Client: The target is the ribosomal silencing factor RsfS from Bacteroidota: MNKNEKITEKTKTAILEGIQKIKGKDITIIDLNTIHYTECGYFIICHGTSSTQVNSIARSVEETVKKETGEDAWHVEGMQNSIWVLLDFGEIVVHVFHQQARQFYNLEELWADAKFIKIDSEN

The starting nanobody, numbered sequentially along its chain, is: EVQLVESGGGLVQPGRSLTLSCAASGFTVELLLMGWYRQAPGKQRELVAAILLHATTYADSVKGRFTISRDNAKNSIYLQMNSLRPEDTALYYCAAHNLADRRDYWGQGTQVTVSS

Backbone model:
């Protein structure tokens, strides 16, 4: 197995655990590697139903990734208002939305020609 | 105050190239969802290309011919338009989607006309 693939899978797993701990909703992975005109690897998108939950999901993701992989996010944006929080882990970019903002920006439609992976959850 | 100013439009012959520029002020382009849209007379505005960090996407009609890019030092995005066709004739708009306030910001547009 490729070392980079193992590291990416470990980071992906930690992100998903961080989201699921706080019951983030409708977790979707967009695999951008299937699009030859972009250099980003993955988006992981979820939402919360309040700005408090969005903030908590984002912090849980940061904490869980740090604990499991030792990595900090390269960029974090949107924490103050917690309407749309972006967490940049390089190969993987995490988007934690308030539910209404997710519908408004609709990143899934923008990258509709990428491979989508829905994560089953009991949230 | 947020402003987006497009430039680079003009009249060109089919098969030629143009580069559109969009200079932003009042915010930093690096971490925003930015895009180019176009509207031909009598048609709805349509997405041409979008960029968020290193992720890009394109309308099917322009894939392989157009390239969106971002220059953080100049706080600008660009649209390189190659192999232009008469069907690319439209008013081209730059747009930004601010993470903090859920607002869409639009430039005034720059006209691109492709004709013999």
């Amino acid at each position: 197995m490729n070392k980079n693939e193992k590291i990416t899978e470990k980071t992906k797993t930690a992100i998903l655990e961080g989201i699921q701990k706080i019951k983030g909703k409708d977790i979707t992975i967009i695999d951008l590697n299937t699009i030859h005109y972009t250099e980003c690897g993955y988006f992981i998108i979820c939402h919360g139903t309040s700005s408090t939950q969005v903030n908590s999901i984002a912090r849980s993701v940061e904490e869980t990734v740090k604990k499991e992989t030792g990595e900090d996010a390269w960029h974090v944006e949107g924490m103050q208002n917690s309407i749309w929080v972006l967490l940049d882990f390089g190969e993987i970019v995490v988007h934690v939305f308030h539910q209404q903002a997710r519908q408004f920006y609709n990143l899934e439609e923008l990258w509709a020609d990428a491979k989508f992976i829905k994560i089953d959850s009991e949230n | 105050e947020v402003q987006l100013v497009e430039s680079g439009g003009g009249l060109v012959q089919p098969g030629r190239s143009l580069t559109l520029s969009c200079a932003a002020s009042g915010f930093t382009v690096e971490l925003l969802l930015m895009g180019w849209y176009r509207q031909a007379p009598g048609k709805q505005r349509e997405l041409v290309a979008a960029i968020l960090l290193h992720a890009t996407t394109y309308a099917d009609s322009v894939k392989g011919r157009f390239t969106i890019s971002r220059d953080n030092a100049k706080n600008s995005i660009y649209l390189q338009m190659n192999s232009l066709r008469p069907e690319d004739t439209a008013l081209y708009y730059c747009a930004a989607h601010n993470l903090a306030d859920r607002r869409d910001y639009w430039g005034q547009g720059t006209q691109v006309t492709v004709s013999s």

Consultant: All structures and outcomes here are computed rather than measured, with each effect judged at the predicted interface.

Client: The first round changes the binder's leucine 52 to tyrosine and arginine 103 to phenylalanine. Is that a stronger binder?

Consultant: No, it is predicted to be far weaker. Leu52, in CDR2, rests against the target's Phe43 and Leu107, while binder Arg103 has no steady partner. The variant cannot be placed reliably. Tyrosine may crowd that hydrophobic patch, but neither replacement is tested alone.

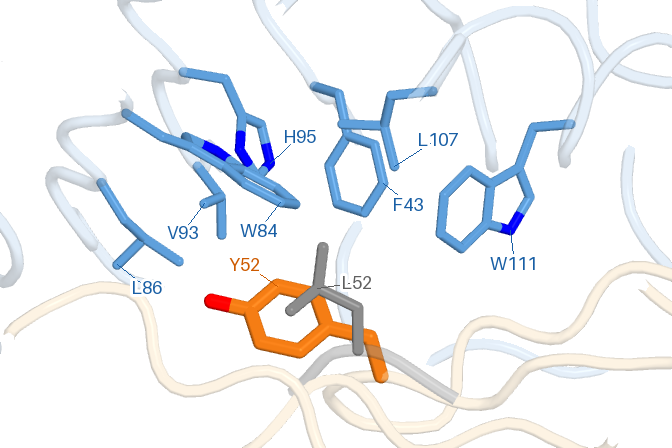
Leucine 52 to tyrosine near Phe43 and Leu107, with the old side chain gray, the new one orange and target residues blue. Each close-up shows one of several predicted models, with close polar atoms joined by dashes; the discussion ignores those that don't recur across predictions.

Client: Is binding preserved, improved or reduced if leucine 52 to tyrosine comes with leucine 99 to valine?

Consultant: Greatly reduced, the predictions say, again without a dependable binding position. Leu99, in CDR3, reaches the target's Glu77, Trp84 and Leu86, and valine may fall short of them. Tyr52 is the common suspect in both rounds, though that is an inference.

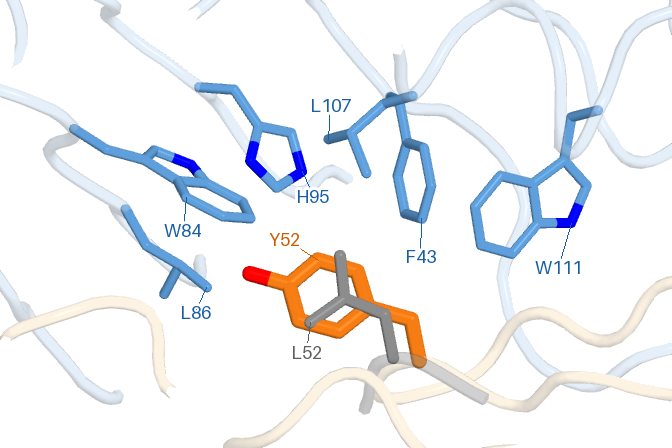
Leucine 52 to tyrosine among the target's Phe43, Trp84 and Leu107.

Client: What would you anticipate from alanine 55 to methionine with tyrosine 58 to phenylalanine?

Consultant: A steep predicted decline, with no trustworthy complex. The binder's Ala55 nestles against target Phe43 and Trp111, and its Tyr58 against target Tyr37. Phenylalanine keeps the ring, so the much longer methionine seems the likelier problem.

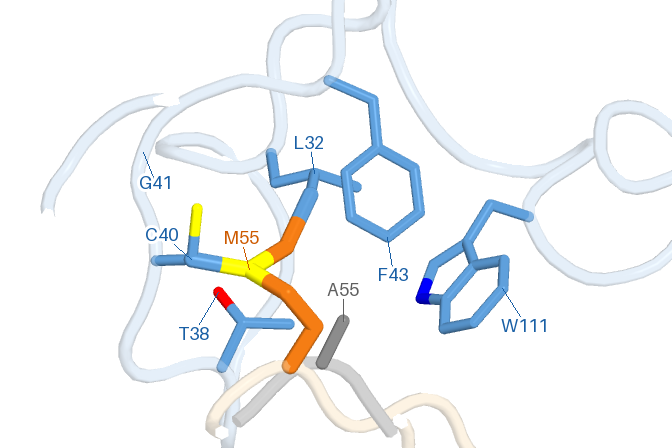
Alanine 55 to methionine beside the target's Phe43 and Trp111.

Client: Is alanine 55 to leucine, alone, better than the reference, our best design so far?

Consultant: No, it is a far poorer binder in the predictions, and its placement is uncertain. The space beside target Phe43 and Trp111 apparently cannot take a large side chain, even a hydrophobic one.

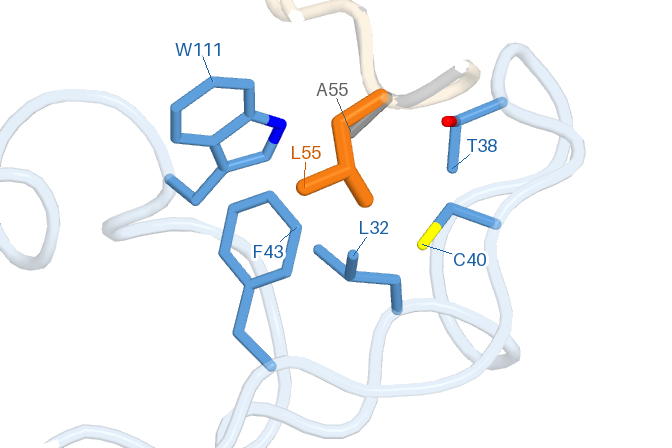
Alanine 55 to leucine, laid onto the earlier design's pose, near target Phe43 and Trp111.

Client: Does threonine 56 to serine make a stronger binder?

Consultant: No, it is expected to bind about as well, so the reference stays. Serine keeps the hydroxyl that hydrogen-bonds to the backbone of target Tyr37, and its own backbone still bonds to target Thr38 and Trp111. Threonine's methyl looks dispensable, although binder Leu99 loses touch with target Leu86.

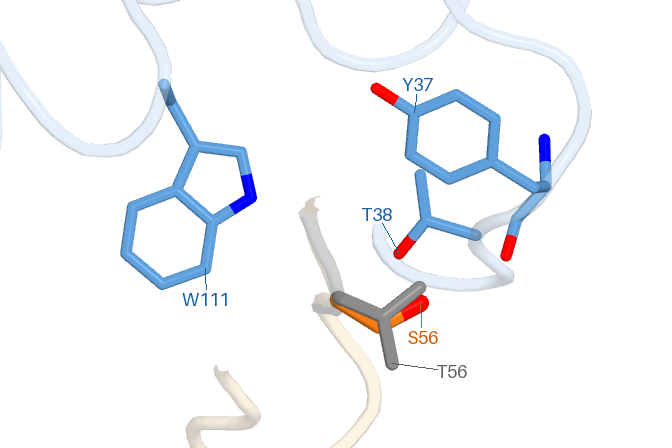
Threonine 56 to serine with the target's Tyr37, Thr38 and Trp111.

Client: How does binding fare after leucine 52 to aspartate and leucine 99 to aspartate?

Consultant: Predicted binding is sharply reduced, and no credible arrangement emerges. Both leucines cover largely hydrophobic target surface, where burying a charge is costly. Binder Asp99 might also repel the target's Glu77.

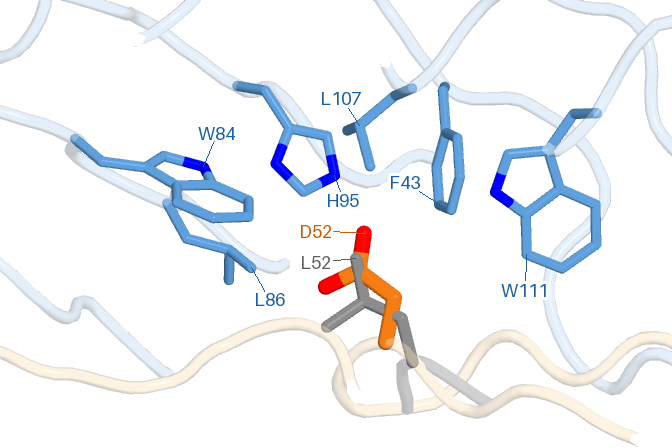
Leucine 52 to aspartate among the target's Phe43, Leu86 and Leu107.

Client: What should I expect from leucine 33 to aspartate with alanine 100 to tyrosine?

Consultant: A large computed decline, with the binder's position unresolved. Leu33, in CDR1, lies against target Trp84 and Leu110, while the backbone of binder Ala100 bonds to target Asn81. Charge at the first site or bulk at the second could be responsible.

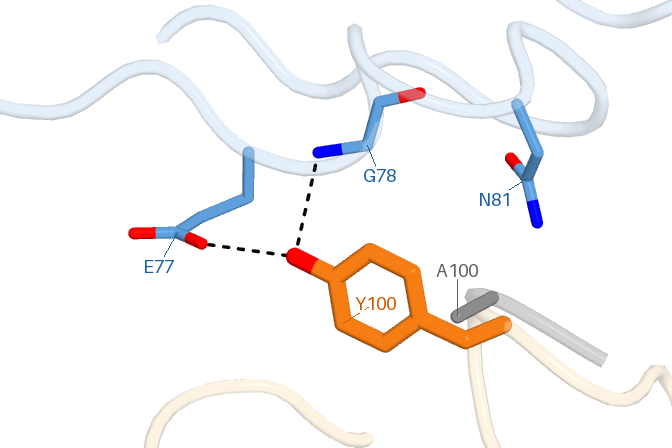
Alanine 100 to tyrosine near the target's Glu77, Gly78 and Asn81.

Client: Does alanine 55 to glycine beat the reference?

Consultant: No, it is modelled as far poorer and finds no convincing fit. Glycine removes the methyl that meets target Phe43 and Trp111, and may loosen the loop. Since leucine also fares badly, this site seems sized for alanine.

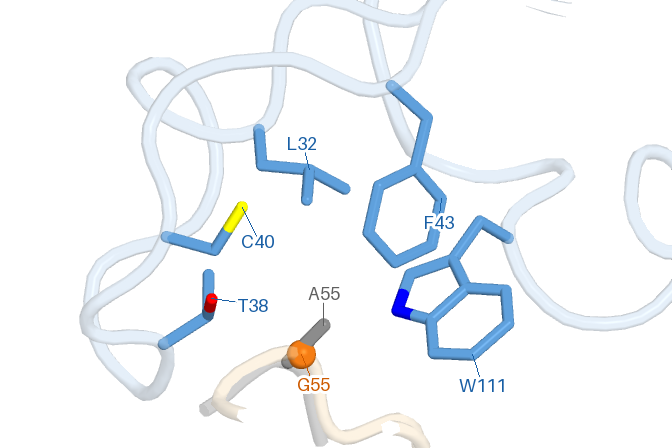
Alanine 55 to glycine beside the target's Phe43 and Trp111.

Client: Is the leucine 31 to tyrosine variant a stronger binder?

Consultant: Yes, it is predicted to be much stronger, and it becomes the reference. Leu31, in CDR1, touches only the target's His75. Tyrosine keeps that contact, extends to target Glu77 and Asp88, and hydrogen-bonds to Asp88. A ring tipped with a hydroxyl seems well suited to this polar patch.

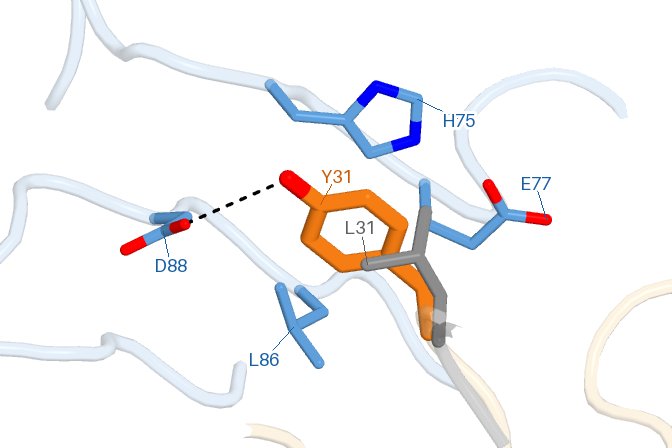
Leucine 31 to tyrosine with the target's His75, Glu77 and Asp88.

Client: Is binding preserved, improved or reduced by alanine 55 to tyrosine plus threonine 57 to methionine?

Consultant: Heavily reduced, by prediction. Tyr55 adds contacts with target Leu32 and Gly41, but probably overfills its site. Met57 still meets target Leu110 and Trp111, yet lacks threonine's hydrogen bond to the Leu110 backbone. Either replacement could contribute.

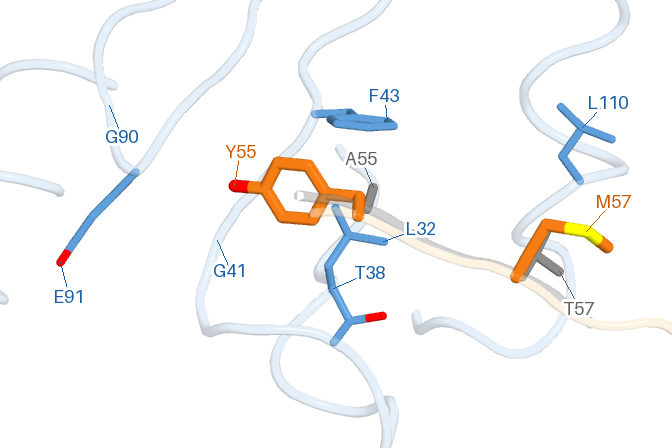
Alanine 55 to tyrosine and threonine 57 to methionine near target Leu32, Phe43 and Leu110.

Client: What outcome would you anticipate for histidine 54 to arginine with arginine 102 to glycine?

Consultant: A predicted improvement, and both are carried forward. Arg54 retains the backbone bond with target Glu39, adding a salt bridge to target Asp88 and a hydrogen bond to the backbone of target Gly90. Gly102 gives up arginine's contact with target Ile83, and binder Tyr31 eases off Asp88. The charge pairing is a plausible cause, but it is not isolated.

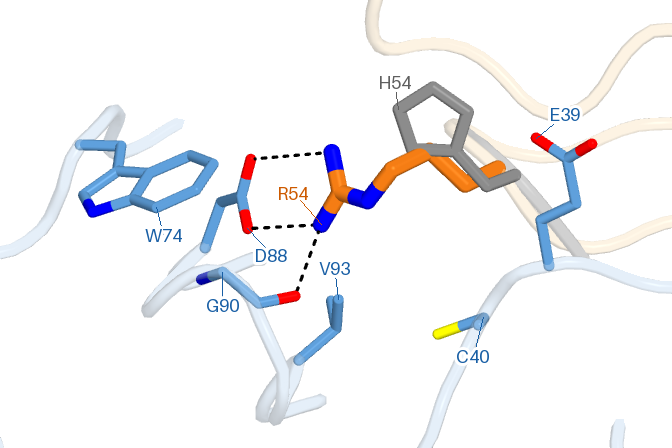
Histidine 54 to arginine with the target's Glu39, Asp88 and Gly90.

Client: Is tyrosine 31 to arginine with aspartate 104 to glutamine better than this reference?

Consultant: No, it is computed to bind more poorly. Arg31 gains a salt bridge to target Glu77, but Gln104 loses aspartate's hydrogen bond and packing with target Tyr105, and only grazes target Phe104. The new bridge apparently cannot offset what the pair gives up.

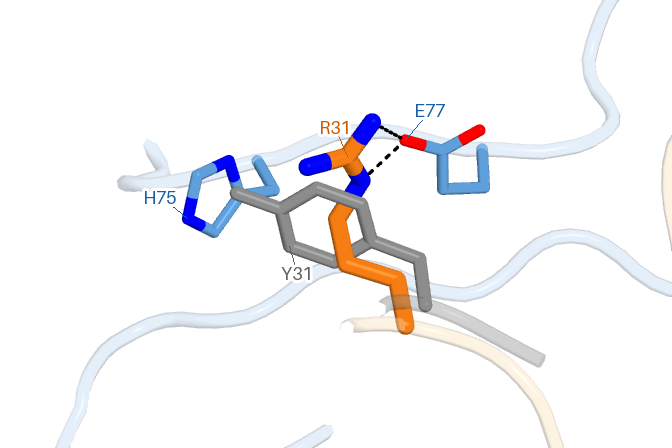
Tyrosine 31 to arginine beside the target's His75 and Glu77.

Client: Do leucine 52 to tryptophan and threonine 57 to methionine strengthen binding?

Consultant: No, predicted binding is far weaker. Trp52 stays in the hydrophobic patch, trading target Leu86 for Trp111, while Met57 again forfeits the bond to target Leu110. The binder's Tyr31 and Leu33 lose target Glu77 and Trp84 respectively, suggesting that the larger ring displaces CDR1.

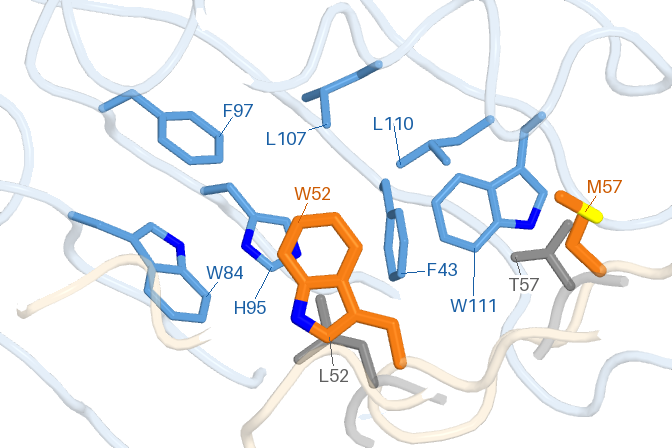
Leucine 52 to tryptophan and threonine 57 to methionine near target Phe43, Trp84 and Leu110.

Client: What happens to binding after leucine 32 to alanine and leucine 53 to valine?

Consultant: It improves in the predictions, making this the reference. Leu32 only brushes target Glu77, and alanine has no lasting contact. Val53 keeps target Leu86 and Val93 but releases Asp88, while binder Tyr31 recovers its bond to Asp88 and reaches Leu86. Trimming either leucine may give the tyrosine room.

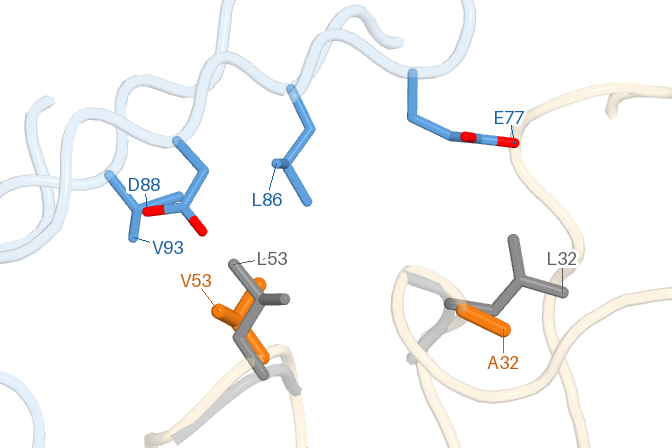
Leucine 53 to valine and leucine 32 to alanine near target Glu77, Leu86 and Val93.

Client: What would you expect from tyrosine 31 to phenylalanine with valine 53 to proline?

Consultant: A decline in modelled binding. Phe31 lacks the hydroxyl that bonds to target Asp88 and also loses target Leu86. Pro53 lets go of target Val93 and may reshape CDR2, since the binder's Arg54 shifts its contacts and its Thr56 loses the bond to target Thr38.

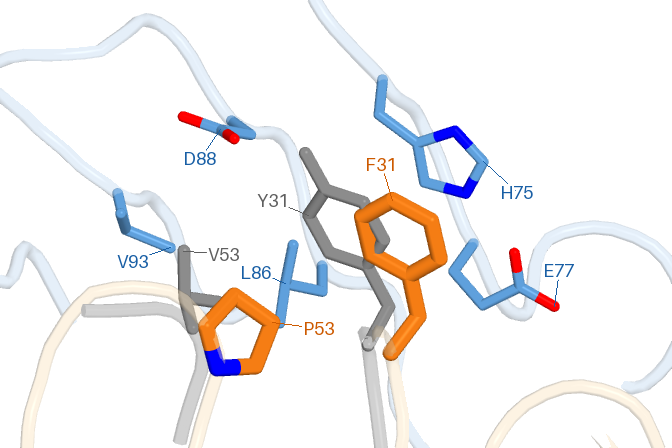
Tyrosine 31 to phenylalanine and valine 53 to proline near target Leu86, Asp88 and Val93.

Client: Is the alanine 100 to serine version better than the reference?

Consultant: No, they are predicted to be on par, so alanine stays. Serine keeps the backbone bond to target Asn81 and adds a hydrogen bond to target Glu77, which may merely replace one made with water.

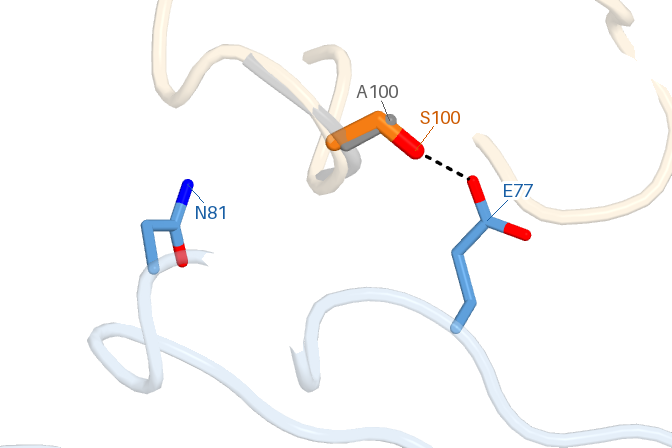
Alanine 100 to serine with the target's Glu77 and Asn81.

Client: Is the binder stronger with histidine 97 to phenylalanine and leucine 99 to histidine?

Consultant: No, it is expected to be weaker. Phe97 still touches target Tyr105 but loses the hydrogen bond to it, along with the contact with target Trp84. The more polar His99 loses target Leu86 and the backbone bond to target Asn81. Their separate shares are unknown.

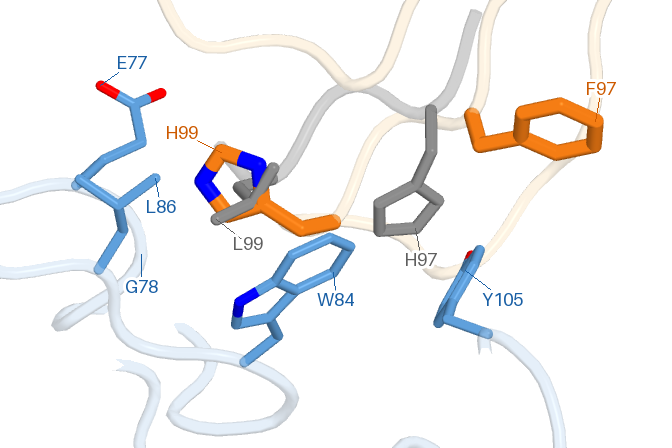
Leucine 99 to histidine and histidine 97 to phenylalanine near target Trp84, Leu86 and Tyr105.

Client: Which design comes out best overall?

Consultant: The one combining leucine 31 to tyrosine, leucine 32 to alanine, leucine 53 to valine, histidine 54 to arginine and arginine 102 to glycine. Its interface is confidently modelled, and it is predicted to bind far better than the start: EVQLVESGGGLVQPGRSLTLSCAASGFTVEYALMGWYRQAPGKQRELVAAILVRATTYADSVKGRFTISRDNAKNSIYLQMNSLRPEDTALYYCAAHNLADGRDYWGQGTQVTVSS

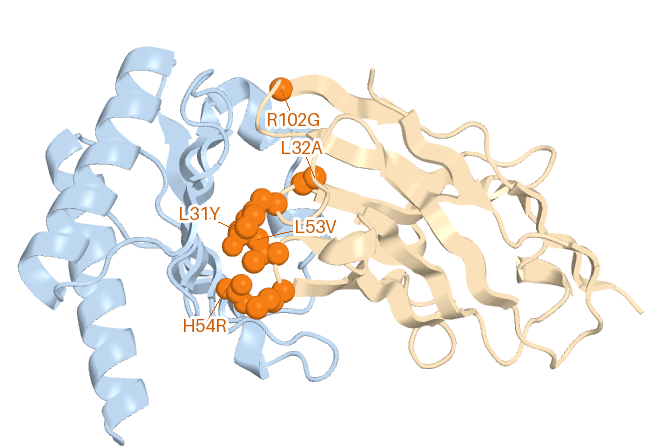
The final complex, target pale blue and binder pale orange, with side chains that differ from the start as orange spheres.

Client: So what does this target want from a binder?

Consultant: The predictions favor modest hydrophobic side chains at binder positions 33, 52, 53 and 99, covering the target's Phe43, Trp84, Leu86, Val93, Leu107 and Leu110, with alanine at 55 against target Trp111. Around that core, they favor tyrosine at 31 and probably arginine at 54, both engaging target Asp88. Threonine or serine serves at 56, and hydrogen bonds from the binder's Thr57, His97 and Asp104 appear worth keeping.

They argue against glycine or bulky residues at 55. On the less direct evidence of paired replacements, they also disfavor aromatic rings at 52, aspartate in the hydrophobic core, and side chains that give up the surrounding hydrogen bonds.